# Shaping a minibinder against a MurR/RpiR family regulator

Our target was a MurR/RpiR family transcriptional regulator from Streptococcus uberis, possibly just one domain of it.

Target sequence: MLIKEELETYPFSPAEAVTVAFILREVEVLENLSIQAIAKKTYTQPSTLVRIAKKLGFKGWVDFKKAYLAEHDYLTRSFTKVDSNIPFSALDNPMSIAKKNWYFRKGYNR

Starting minibinder, 69 residues: SLPSRSELVKEVVKAASNFKEVDDKIVEALTYNVRPPAKQKAGLPSDDIDPKYAAEIKKEVLAELAAQQ

Co-folded model of the target and the binder:
């Protein structure tokens, strides 16, 4: 499952909703914004962003942001319909490795 | 206590400028977060907002944003 899809489907709290919407809709601006700038723009706190990242199984905000931006860049640059079908093995792609760790960590915590 | 409707609308409109695209869902979400700090820190306001009041705020914010374009 794509990180984008998890952001869309995870039952975040109302306080987190603005921040999640910003992450989904403003990905191009996100690259150049610090955690503090994003929190300010969404009327939340940096701890809210950390909590969102941890809820999705990442170690923290920096780890999430890096994986999310890499997924976005990979999808927009290389493939027309990559979210439904990836033509090579997950081990050949750094983004696939990050998604594997995210997915595996999520399953392991259950 | 809640802010006046006019004050809340102004703050939500200001907050909406942080998004390149704004729809009713974004405005609704912002209304929950932009509420007065004392009430926000005491608890999450999502379940306490009168739906009719929230709908009026959303309508006014969307109208103001359209006028700014």
């Amino acid at each position: 499952m794509l990180i984008k899809e998890e952001l869309e489907t995870y039952p975040f709290s109302p306080a987190e909703a603005v921040t999640v919407a910003f992450i989904l809709r403003e990905v191009e601006v996100l690259e150049n914004l610090s955690i503090q700038a994003i929190a300010k723009k969404t009327y939340t706190q940096p701890s809210t962003l950390v909590r969102i990242a941890k809820k999705l199984g990442f170690k923290g905000w920096v780890d999430f942001k890096k994986a999310y931006l890499a997924e976005h860049d990979y999808l927009t640059r290389s493939f027309t319909k990559v979210d439904s079908n990836i033509p090579f093995s997950a081990l050949d792609n750094p983004m696939s490795i990050a998604k594997k760790n995210w997915y595996f960590r999520k399953g392991y915590n259950r | 206590s809640l802010p006046s409707r006019s004050e809340l609308v102004k703050e939500v409109v200001k907050a909406a400028s942080n998004f390149k695209e704004v729809d009713d869902k974004i405005v609704e979400a912002l209304t929950y977060n932009v509420r007065p700090p004392a009430k926000q820190k005491a608890g999450l306001p999502s379940d306490d907002i009168d739906p009719k009041y929230a709908a009026e705020i959303k309508k006014e914010v969307l109208a103001e944003l359209a006028a700014q374009q």

The site we'll visit was mostly helical. There the target offered nonpolar P14, A15, V18, A21 and F22, charged R25, E26, E28 and K41, and T42 leading into a loop bearing Y43.

All structures and outcomes here were computed, so experiments might tell a different story. Each mutant was made from, and compared with, the best design so far, which I'll call the template. The first template had no reliably predicted pose.

## The binder's loop and second helix

We began with D23G, flagged as probably a looser binder than the template. Neither version could be placed reliably on the target, so contacts offered no explanation for this loop substitution.

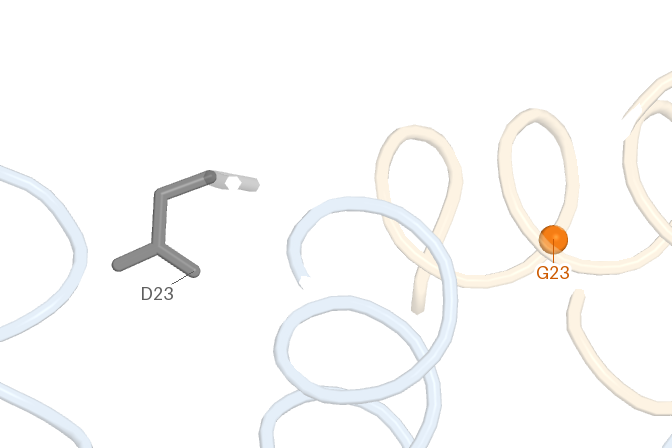
D23G, with the old binder laid onto the new pose and no target residue near enough to draw; close-ups show old side chains gray, new ones orange and target residues blue. Each close-up shows one of several predicted models, with close polar atoms joined by dashes; some don't hold up in repeat predictions, and the text doesn't count them.

K25N, I26L and P36V, in helix 2, were worth a look: together they greatly improved predicted binding. A pose emerged in which binder L26 grazed target A21 and R25, while N25 and V36 made no lasting contact. Removing a proline may have helped the helix, but no single substitution could take the credit. All three entered the template.

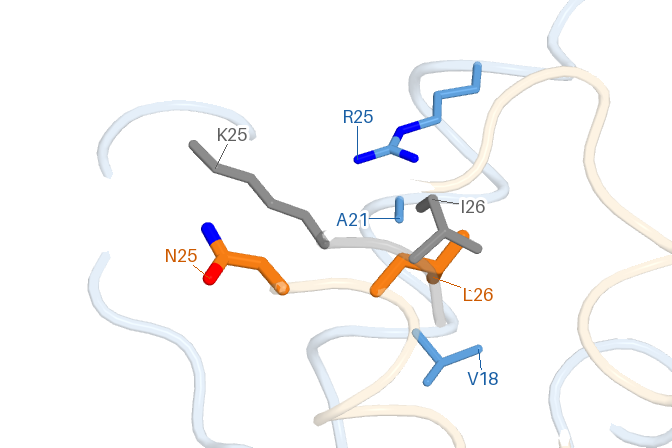
I26L and K25N, with target V18, A21 and R25.

With Y32M, the complex was expected to form less readily. The helix 2 tyrosine had rested against target P14 and A15, whereas methionine found no steady partner. Losing that ring packing probably mattered here, and the template kept Y32.

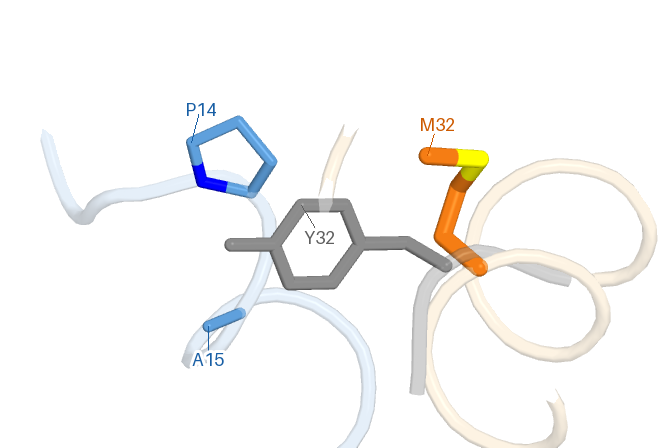
Y32M, with target P14 and A15.

For V22E, in the loop, the computed change in binding was a large decrease. Valine had made no steady target contact, yet with glutamate the pose became uncertain. Perhaps the charge disturbed the binder's own loop; the contacts didn't say.

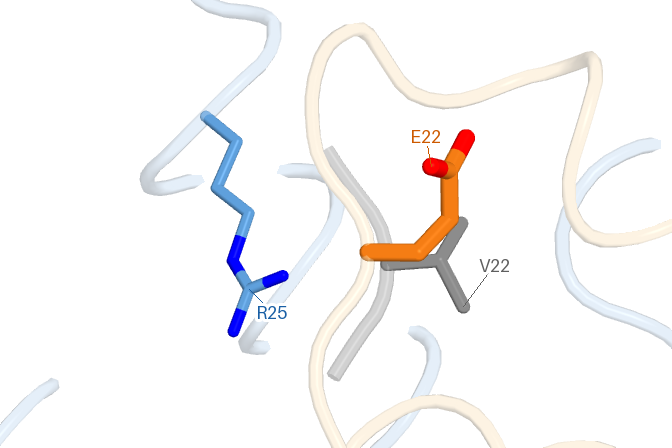
V22E, with target R25.

P37Q came up as probably far tighter than the template. Proline had made no lasting contact from helix 2, while glutamine lay against target Y43. Glutamine also has the backbone NH that proline lacks, so packing, helix geometry or both may have helped. This mutant became the template.

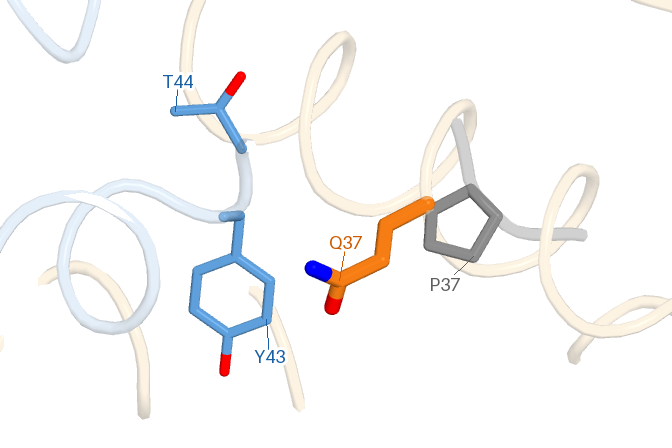
P37Q, with target Y43 and T44 and the old binder laid onto the new pose.

F19Y deserved a look, because it severely impaired modelled binding. The loop phenylalanine had nestled against target V18, A21 and F22. Tyrosine kept only the F22 packing and hydrogen-bonded to the V18 backbone, while binder N18 gained a hydrogen bond to target K41. My reading is that a hydroxyl suited this greasy patch poorly, and the extra bonds couldn't compensate. F19 stayed.

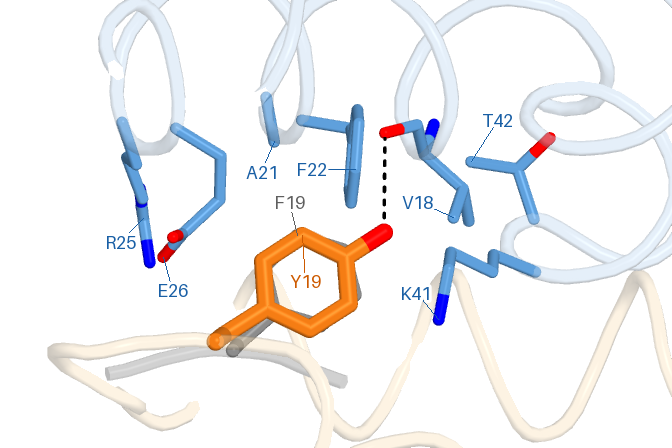
F19Y, with target V18, A21, F22, R25, E26, K41 and T42.

## Along the binder's helices

When helix 2 underwent L26I, N33D and Q37Y, the complex was predicted to form less readily. In the template, binder L26 had brushed target A21 and R25, and binder Q37 had met target Y43. Binder N33 had packed against target V18 and Y43 and hydrogen-bonded to the T42 backbone.

The mutant sat differently. Its I26 met target S47, its D33 lay against target S34 and bonded to the I35 backbone, and its Y37 had no steady partner. With the whole pose shifted, I couldn't single out a cause, and none of the three was kept.

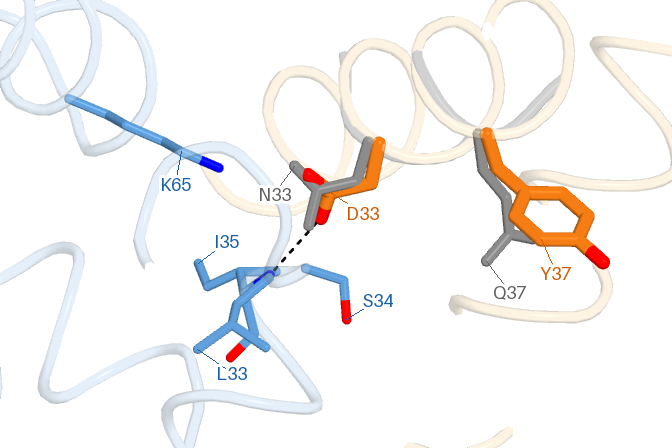
N33D and Q37Y, with target L33, S34, I35 and K65 and the old binder laid onto the new pose.

For E11R, D23H and V34I, predicted binding fell sharply, and no dependable pose remained. Binder E11, in helix 1, had hydrogen-bonded to target Y43, and both it and binder V34 had packed against that tyrosine. Binder D23 had formed a salt bridge with target R25. The substitutions may therefore have disturbed two anchors at once.

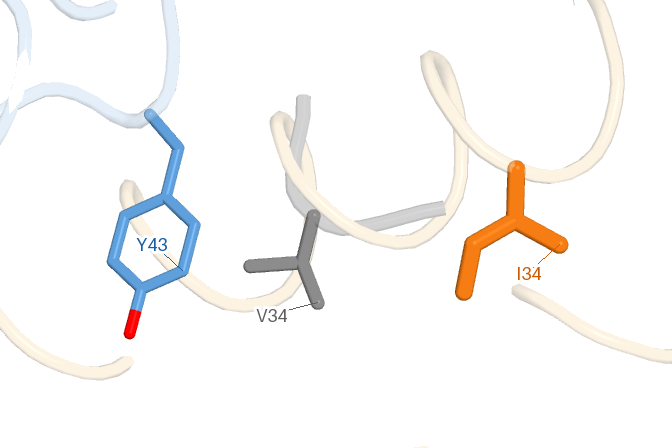
V34I, with target Y43 and the mutant laid onto the template's pose.

N18V with V34K was flagged as probably far looser. Binder N18, in helix 1, had leaned on target K41 and hydrogen-bonded to its backbone, a bond valine's side chain cannot make. Lysine brought charge where binder V34 had touched target Y43. Either could have contributed, but the mutant gave no trustworthy pose to inspect.

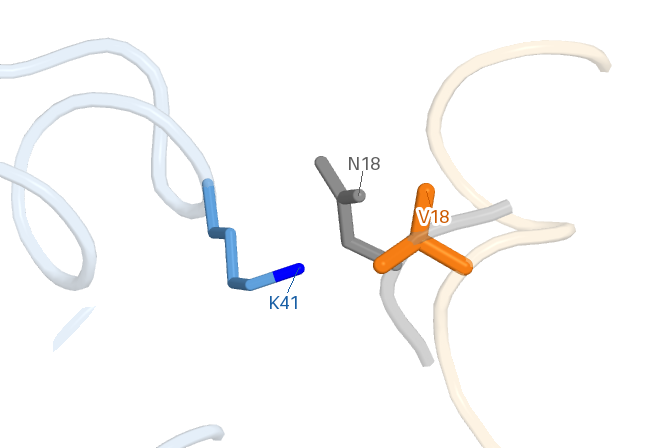
N18V, with target K41.

F19Y with E28A merited a look, as it greatly weakened predicted binding. Binder Y19 again bonded to the target V18 backbone and retained packing only with F22, and this time binder N18 lost its bond to the target K41 backbone. Binder position 28, in helix 2, made no steady contact either way, so the tyrosine was the likelier cause.

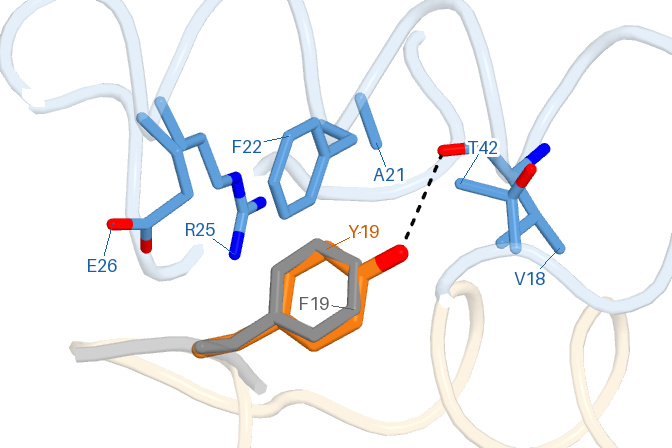
F19Y, with target V18, A21, F22, R25, E26 and T42.

Given K14Q, A15G and V34K, the binder was expected to form its complex less readily. All three positions faced target Y43. Binder Q14 skimmed it as lysine had, G15 replaced alanine's packing with a backbone hydrogen bond, and K34 packed there as valine had.

Elsewhere in the binder, E11 traded its earlier bond and packing with target Y43 for a backbone hydrogen bond, L30 gained contact with that tyrosine, and N33 lost contact with target V18. Glycine may have loosened helix 1, although its effect wasn't isolated. The template stood.

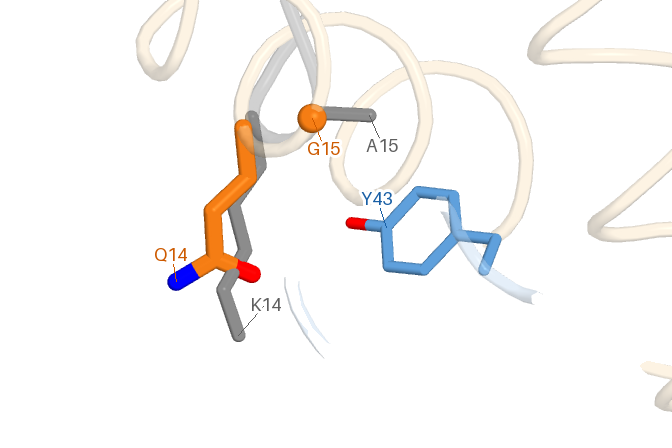
A15G and K14Q, with target Y43.

## In and around the binder's loop

The computed effect of D23Q with V34M was a large drop in binding, and the pose became unreliable. Glutamine lacked the charge for the salt bridge to target R25, and methionine was longer than the valine that had fitted against target Y43. Either might have been costly.

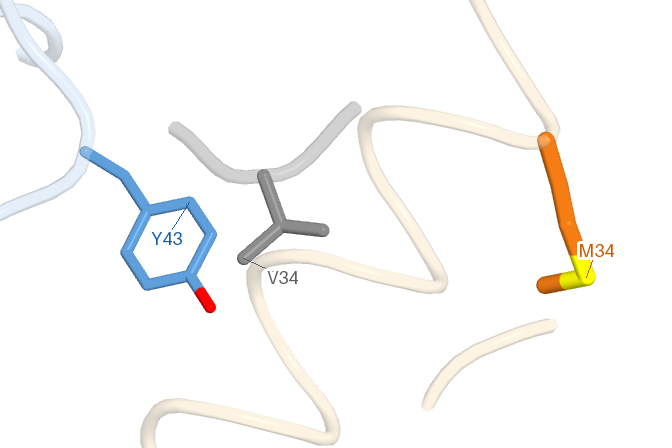
V34M, with target Y43 and the mutant laid onto the template's pose.

D23S alone registered as probably looser than the template. The salt bridge to target R25 disappeared, and serine made no lasting contact in its place. Every mutant that replaced this aspartate had fared worse, which suggested that its negative charge was useful. D23 stayed.

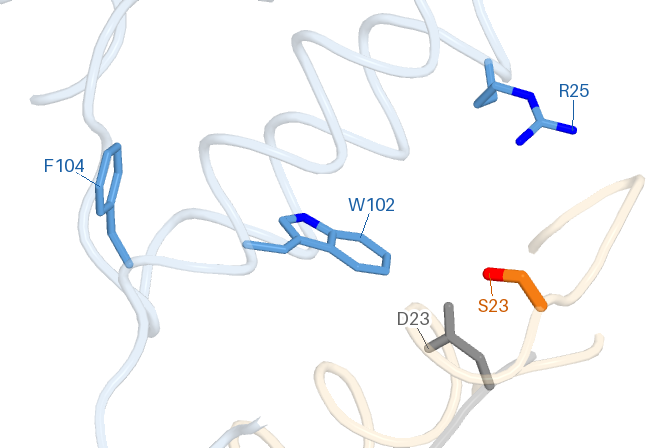
D23S, with target R25, W102 and F104.

F19Y with E21D was worth examining, because it badly impaired modelled binding. Binder F19 had covered target V18, A21 and F22, while binder E21 had only grazed target R25; the mutant had no convincing pose. The shorter acid may have contributed, but every mutant carrying F19Y had suffered heavily.

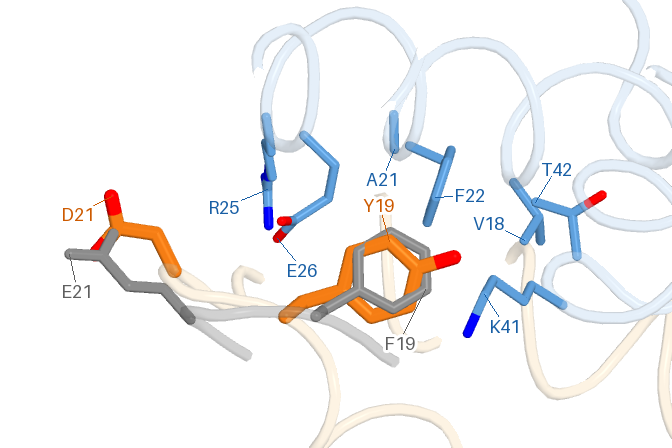
F19Y and E21D, with target V18, A21, F22, R25, E26, K41 and T42.

Once the binder took on E21Y and Y32M, its complex was predicted to form more readily. Where glutamate had scarcely reached target R25, binder Y21 packed against it and hydrogen-bonded to it through its own backbone. Binder M32 again gave up the tyrosine's contacts with target P14 and A15.

Aromatic rings often lie well against arginine, and Y32M alone had hurt, so E21Y was the plausible source of the gain. That earlier test used a different template, however. Both substitutions were carried forward.

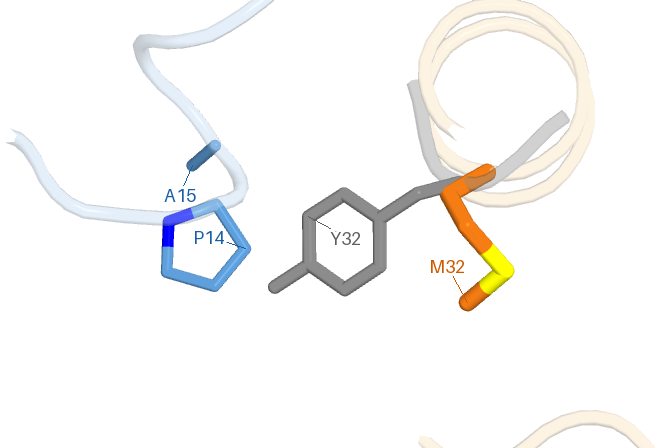
Y32M, with target P14 and A15.

For D24E, in helix 2, the predicted change in binding was essentially none. Neither acid made steady contact with the target. Binder Q37 regained packing against target Y43, which had lapsed in the template, without evident benefit. The template was retained.

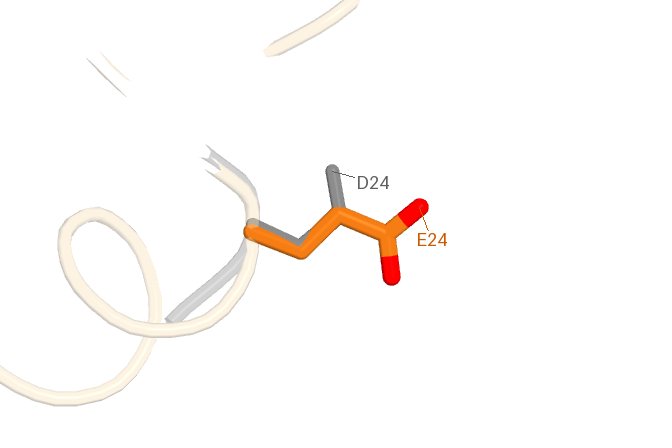
D24E, with no target residue near enough to draw.

## The whole interface

The best design carried E21Y, K25N, I26L, Y32M, P36V and P37Q. It was predicted to bind far better than the start, with a confidently modelled interface.

Final sequence: SLPSRSELVKEVVKAASNFKYVDDNLVEALTMNVRVQAKQKAGLPSDDIDPKYAAEIKKEVLAELAAQQ

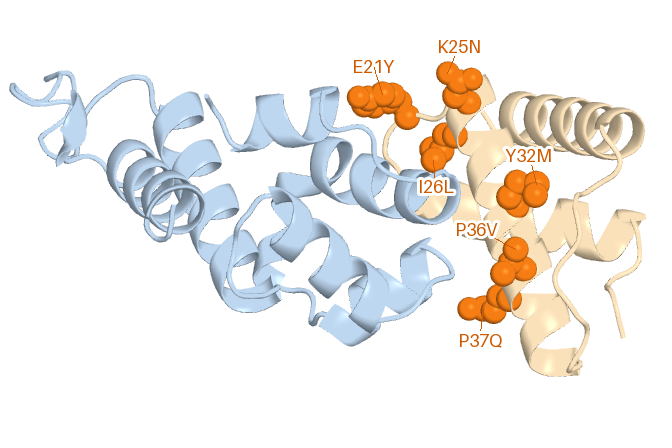
The final complex, with the target pale blue, the binder pale orange and side chains that differ from the start as orange spheres.

So what did this target want? At its nonpolar V18, A21 and F22 patch, the predictions favored phenylalanine at binder position 19, with binder L30 also covering V18.

Around target R25, they favored aspartate at binder position 23 for the salt bridge, with packing from aromatic Y21 and aliphatic L26. Binder K20, never varied, hydrogen-bonded to target R25 and E26 and paired its positive charge with target E28.

Around target Y43, the favored binder supplied hydrogen-bonding E11 and compact, nonpolar A15 and V34, while its amides N18 and N33 bonded to the target backbone at K41 and T42. These positions were changed only in combination, so their individual needs remained less certain.

Finally, the predictions favored glutamine over proline at binder position 37. They argued against adding a hydroxyl at 19, placing glutamate at 22 or removing the acid at 23, and against trading snug nonpolar packing for an extra hydrogen bond.